Study guide: a nanobody against a PqqD family protein

The surface that the binder covers is mostly strands, with one helix at its side. It is largely greasy, built from leucines and valines with a tyrosine and a phenylalanine among them, and charged residues sit around it: several acids, a lysine and a histidine. The target is a PqqD family protein from the Terrabacteria group, and the binder is a nanobody, which reaches it through three loops, CDR1, CDR2 and CDR3. Both the structures and the binding outcomes here are computed from models of the complex; none is measured.

Target sequence: MKEDVLVQELGGELVLLNLDSEEYFGLDTVGASMWQILQETGSIQATYDRLLEQYEVEPEQLKQDLLELIEKFVDHGLVELADS
Parent sequence at the start: QVQLVESGGGSVQAGGSLRLSCVASGDTSSILALGWFRQAPGKEREGVAALLPAFGRTYYADSVKGRFTVSLDNAKNTVYLQMNSLKPEDTALYYCAADTSGEVRRPLGGDYNYWGQGTQVTVSA

Co-folded model of the target and the binder:
Amino acid sequence: MKEDVLVQELGGELVLLNLDSEEYFGLDTVGASMWQILQETGSIQATYDRLLEQYEVEPEQLKQDLLELIEKFVDHGLVELADS
Amino acid sequence: QVQLVESGGGSVQAGGSLRLSCVASGDTSSILALGWFRQAPGKEREGVAALLPAFGRTYYADSVKGRFTVSLDNAKNTVYLQMNSLKPEDTALYYCAADTSGEVRRPLGGDYNYWGQGTQVTVSA
Repeated sequence: MKEDVLVQELGGELVLLNLDSEEYFGLDTVGASMWQILQETGSIQATYDRLLEQYEVEPEQLKQDLLELIEKFVDHGLVELADS
Repeated sequence: QVQLVESGGGSVQAGGSLRLSCVASGDTSSILALGWFRQAPGKEREGVAALLPAFGRTYYADSVKGRFTVSLDNAKNTVYLQMNSLKPEDTALYYCAADTSGEVRRPLGGDYNYWGQGTQVTVSA
């Protein structure tokens, strides 16, 4: 988790605040699950597999939604890719 | 759905004070941000002050820092704007706004999805 990002629960949802950019980002129940599982596992695949079991959604739609959300996380400094 | 009702506007002489109130009702548990915006005739609407309830953080436009204070009473679902040392330049229609949308936003950016009807503040020289 990036040290410049605050996370708080909001009625079963999450809100993230990037302290450097002063941007906030709200996550609905599904997005909050995505964030939480991603933090627990460090794995996009494990996150996808758990969400597919929990929600009745089209597998292809879930995959696209998850990848789009992760891209937004990276683009807005909410997560970092783990390398180096 | 969120409903916002402003009150407390009025006329005051320069150097005076007013306190605006905004009562939020409906699905208030999903509110990510609460903000005050203003629009003077012939000008674009601008952010004045904002508060992120989950983090207890407040934000102010440079033009009002030190003079305006935004606060939230969670028990009453009421956000306040205390306006001190008012200037004629503060004359505007003041809007309360709430954001529940979940997109990346700046607190003073103005892309909030719920808006009140506005309350007029007039500051005479």

In the starting model, CDR2 residues L52 and F55 cover the target's greasy strands, CDR1 residues L32 and A33 meet the target's Y24, and CDR3 runs along Y24 towards the target's helix, where binder E103 forms a salt bridge with the target's K72. Each round makes one mutation in the parent sequence. A mutation that ranks higher is carried forward; otherwise the parent sequence stays as it is.

Q: F55 is in CDR2, with its ring against the target's L6, V7, Q8, V15, L16 and L17. What does F55G do?

A: It makes almost no difference to predicted binding, so the parent sequence stays. Glycine has no side chain, and only a slight touch on the target's Q8 remains. Nearby, A54 gains contact with V15 and R57 with L17, while L32 loses V15. The contacts alone don't explain why so large a loss costs so little.

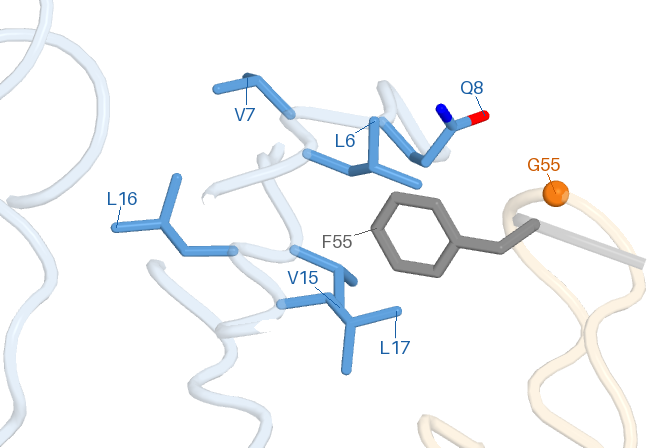
Close-up of F55G, with the old side chain gray, the new one orange and the target's L6, V7, Q8, V15, L16 and L17 blue. In every panel, a dashed line is a polar contact in that particular model; the text follows the consensus of the predictions, so the two can differ.

Q: What if the same ring is exchanged for a smaller greasy side chain, F55L?

A: The model ranks it level with the parent sequence, which is kept. Leucine still covers the target's Q8 and L17 but gives up L6, V7, V15 and L16. R57 shifts from the target's L19 to L6 and L17, and L32 and A54 each lose a contact. Taken with F55G, this suggests that an aromatic ring is not essential here.

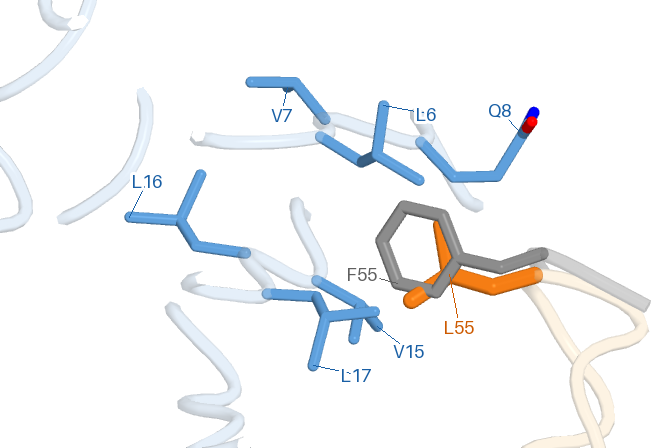
Close-up of F55L, with the target's L6, V7, Q8, V15, L16 and L17.

Q: L52, also in CDR2, rests on the target's L17 and Y24. What does L52G do?

A: It falls far behind in the prediction, and the parent sequence stays. The leucine's contacts with L17 and Y24 have no dependable replacement, since the model can't place the new residue with confidence. A likely reason is the loss of greasy bulk between two large target side chains.

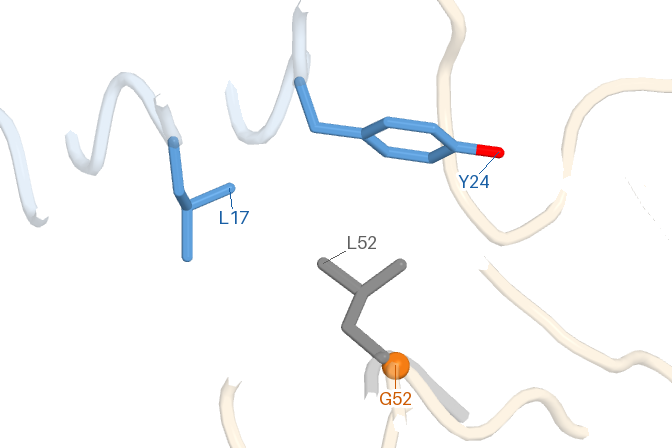
Close-up of L52G, with the target's L17 and Y24.

Q: I31 is in CDR1, at the edge of the interface, grazing the target's L10. What does I31A do?

A: Predicted affinity hardly moves, and the parent sequence is unchanged. The smaller alanine grazes L10 just as the isoleucine did. A side chain with so little contact probably has little to lose when it is trimmed.

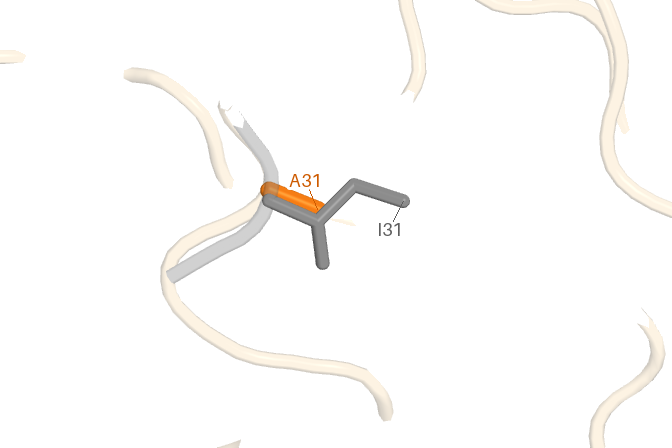
Close-up of I31A, where no target residue is close enough to be drawn.

Q: Return to L52, between the target's L17 and Y24. What does a large aromatic side chain do there, in L52Y?

A: It is predicted to impair binding, so the leucine stays. The model gives no trustworthy position for the tyrosine, so its new contacts can't be read. As glycine also fails here, the site seems to want a side chain of about leucine's size, and tyrosine may be too big or too polar.

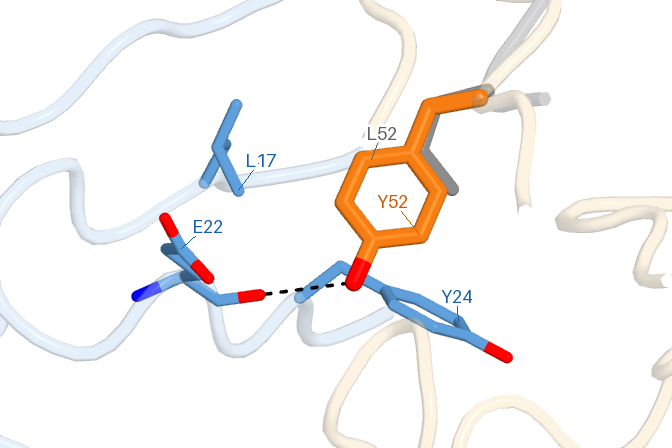
Close-up of L52Y, with the target's L17, E22 and Y24.

Q: V104 is in CDR3, against the target's E23, F25 and H76. What does V104D do?

A: It is less likely to bind, by the model, and the parent sequence remains. The aspartate keeps contact with F25 and H76 and gains a hydrogen bond to H76, while the binder's backbone at this position also bonds to the backbone of the target's Y24. Against that, its negative charge now lies close to the like charge of E23, a probable cost.

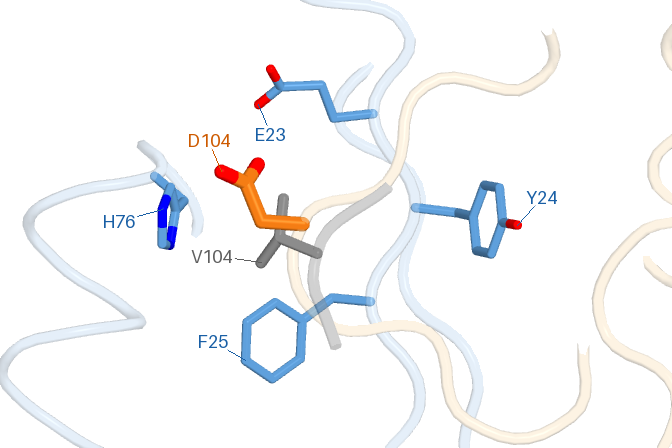
Close-up of V104D, with the target's E23, Y24, F25 and H76.

Q: A54 is a small CDR2 residue resting on the target's Q8. What does A54G do?

A: The prediction barely changes, and the alanine is kept. Without its methyl group, the residue only skims the target's Q8 and L10. So small a side chain probably contributes little by itself.

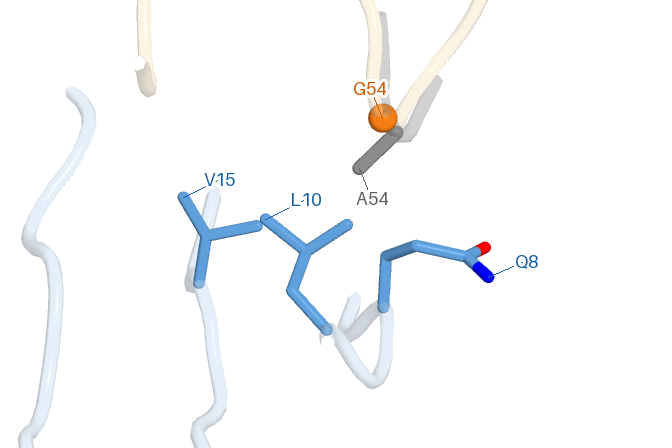
Close-up of A54G, with the target's Q8, L10 and V15.

Q: Threonine is close to valine in size but carries a hydroxyl. What does V104T do?

A: It ranks lower than the parent sequence, which stays. Threonine keeps all three of valine's contacts, with the target's E23, F25 and H76, and even adds a hydrogen bond to H76. Counting contacts would therefore mislead. A plausible reason is the cost of burying a polar group where a greasy one sat well.

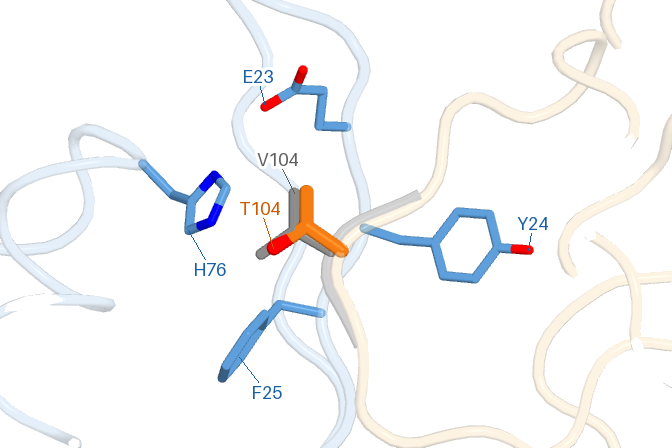
Close-up of V104T, with the target's E23, Y24, F25 and H76.

Q: A33 is in CDR1, where its small side chain meets the target's Y24. What does A33Y do?

A: It comes out far behind in the prediction, and A33 stays. The alanine's contact with Y24 gives way to a tyrosine that the model can't position reliably. Crowding is the likely reason, as a large ring replaces a single methyl group.

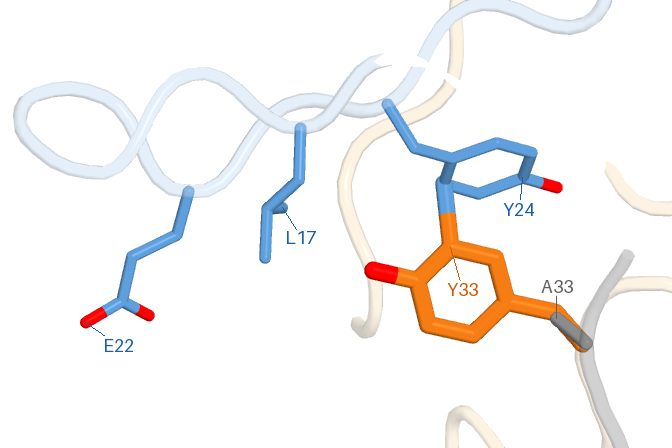
Close-up of A33Y, with the target's L17, E22 and Y24.

Q: L32, next door in CDR1, touches the target's V15, Y24 and G26. What does L32N do?

A: It comes out ahead in the prediction and is carried forward, so the parent sequence now has N32. The contacts don't explain the gain: asparagine keeps only Y24, and A54 and R57 lose their contacts with the target's Q8 and L19. Perhaps a polar side chain is simply more at ease at this partly covered spot.

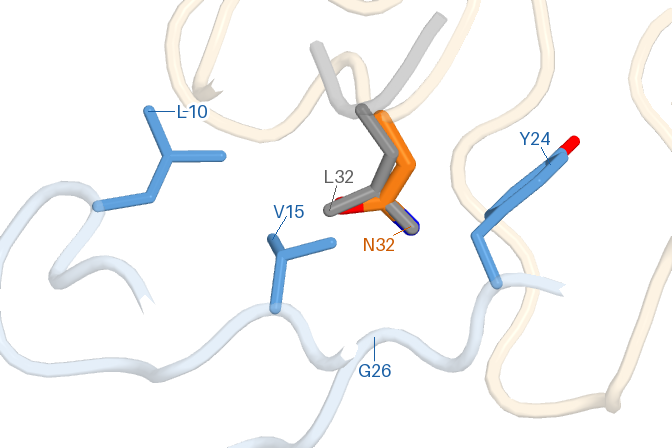
Close-up of L32N, with the target's L10, V15, Y24 and G26.

Q: G102 is in CDR3, just brushing the target's F25, G26 and K72. With N32 in place, what does G102H do?

A: It is predicted to improve binding, and the parent sequence now carries both N32 and H102. The histidine forms a hydrogen bond with the target's E13 and covers E13, G26, L27 and D28, where glycine offered no side chain. A54 and R57 also regain Q8 and L19. A polar side chain that can also carry positive charge probably suits a spot beside two acids.

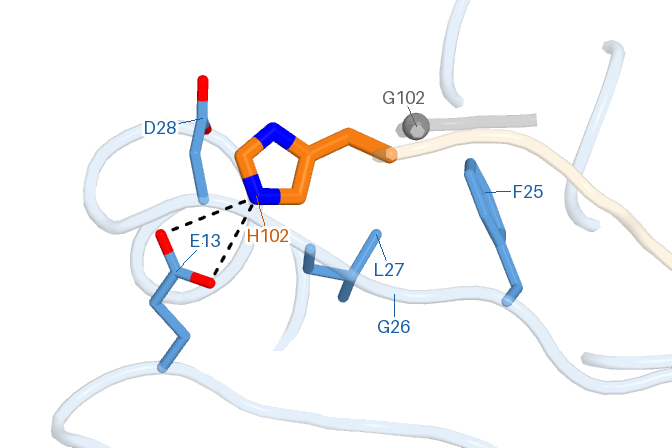
Close-up of G102H, with the target's E13, F25, G26, L27 and D28.

Q: D99 is in CDR3, touching the target's Y24 and hydrogen-bonded to it. What does the longer acid do, in D99E?

A: It ranks about even, and the aspartate stays. Glutamate keeps both the contact and the hydrogen bond with Y24, though A54 loses its contact with the target's Q8. With the same charge and the same bond, a similar result is unsurprising.

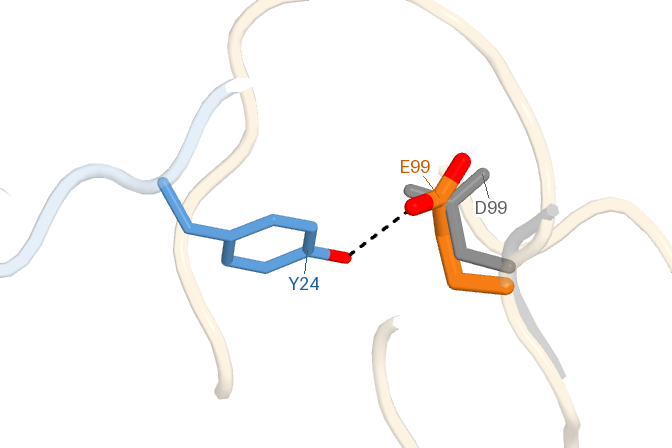
Close-up of D99E, with the target's Y24.

Q: V104 still faces the target's E23, F25 and H76. What does a histidine do there, in V104H?

A: Predicted affinity falls sharply, and the valine stays. Histidine keeps F25 and H76 but loses E23, while N32 gains contact with the target's V15. As with aspartate and threonine, a more polar side chain replaces a greasy one, which may be the shared problem.

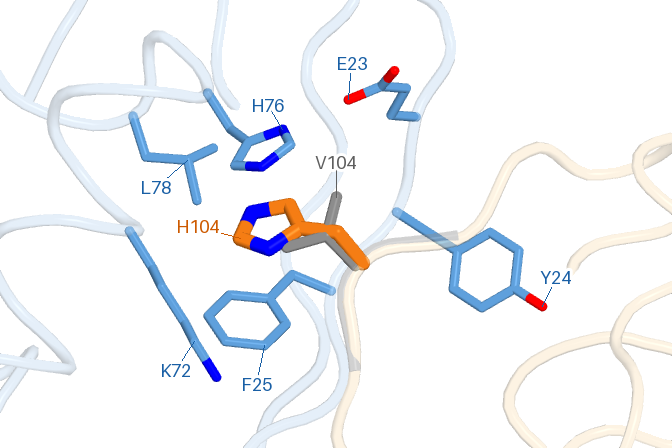
Close-up of V104H, with the target's E23, Y24, F25, K72, H76 and L78.

Q: Y59 is in CDR2, against the target's E22. What does removing its hydroxyl do, in Y59F?

A: The model sees no real difference, and the tyrosine is kept. Phenylalanine covers E22 in the same way, and A54 picks up the target's L10. The hydroxyl made no listed bond to the target, so losing it probably costs little.

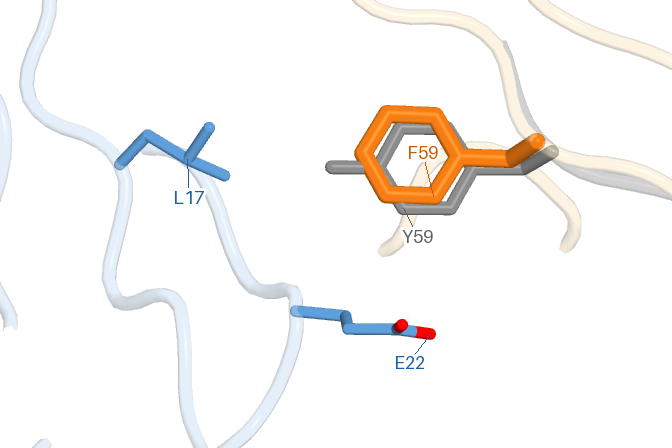
Close-up of Y59F, with the target's L17 and E22.

Q: S30 is in CDR1, lightly touching the target's L10, G11 and E13. What does a long greasy side chain do, in S30M?

A: It is neither more nor less likely to bind, by the model, so the serine stays. Methionine makes fuller contact with G11 and E13, yet predicted affinity doesn't follow. Greasy reach beside a charged glutamate may offer little.

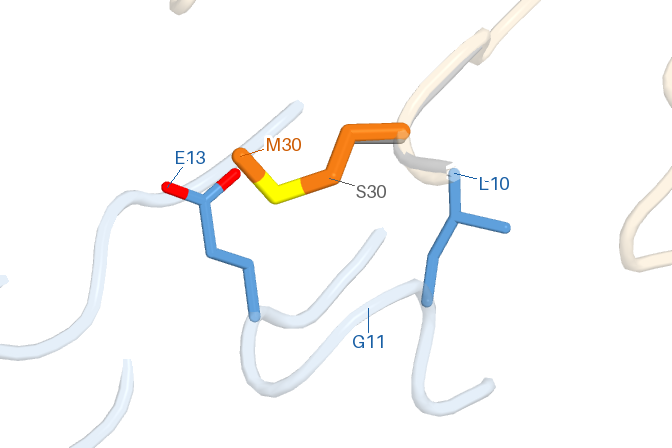
Close-up of S30M, with the target's L10, G11 and E13.

Q: A54 rests on the target's Q8. What does adding a small hydroxyl do, in A54S?

A: It roughly ties with the parent sequence, which is unchanged. Serine keeps the contact with Q8, and elsewhere binder R106 forms a salt bridge with the target's E23, without a visible benefit in the ranking. Glycine was tolerated here too, so the position seems undemanding among small residues.

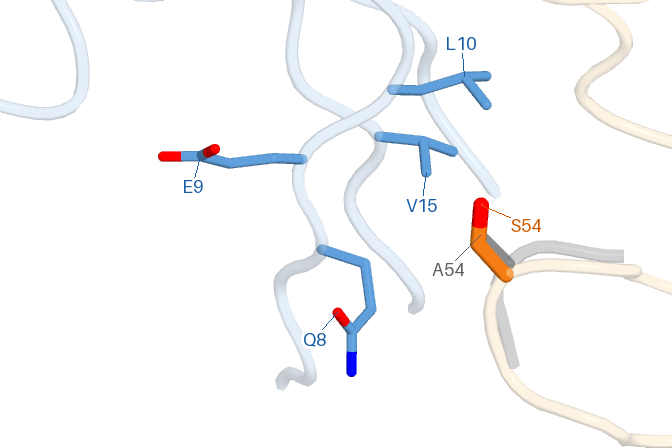
Close-up of A54S, with the target's Q8, E9, L10 and V15.

Q: S29 is in CDR1, at the rim, only grazing the target's L10 and G11. What does S29G do?

A: Predicted binding stays about where it was, and the serine is kept. Glycine grazes the same two residues. With so little contact before or after, there is probably not much for this mutation to change.

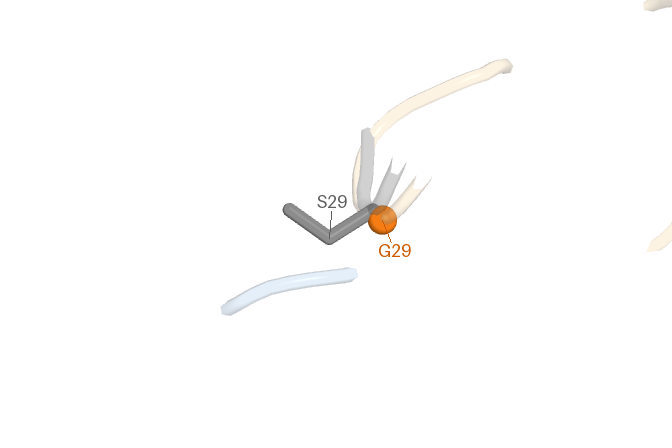
Close-up of S29G, where no target residue is close enough to be drawn.

The best design is therefore the starting sequence with L32N/G102H, and it ranks far higher than the start in the prediction.

Final sequence: QVQLVESGGGSVQAGGSLRLSCVASGDTSSINALGWFRQAPGKEREGVAALLPAFGRTYYADSVKGRFTVSLDNAKNTVYLQMNSLKPEDTALYYCAADTSHEVRRPLGGDYNYWGQGTQVTVSA

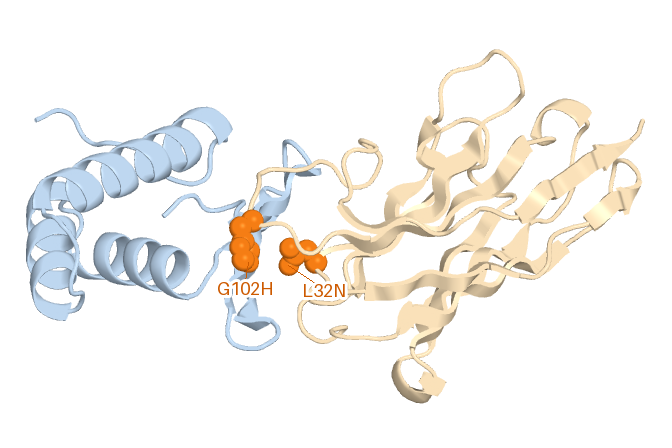
The whole final complex, with the target pale blue, the binder pale orange and the side chains that differ from the start shown as orange spheres.

What does this target want from a binder? The predictions favor a leucine at 52, against the target's L17 and Y24, since both glycine and tyrosine rank lower. They favor a small residue at 33, beneath the target's Y24, though only tyrosine was tried against alanine. At 104, facing E23, F25 and H76, they favor greasy valine: aspartate, threonine and histidine all fall behind, even when they add a hydrogen bond. At 102 they favor a side chain that can reach the target's E13, as histidine does. At 32 they favor asparagine over leucine, for reasons the contacts leave open.

Other positions look more forgiving. F55 tolerates glycine and leucine despite its many contacts, A54 accepts glycine or serine, and D99E, Y59F and the mutations tried at 29, 30 and 31 change little. The salt bridge from binder E103 to the target's K72 is present in the final model, but no mutation tests it. What the predictions advise against is bulk at 33, glycine or tyrosine at 52, and polar or charged side chains at 104. They also warn against judging a mutation by its number of contacts alone.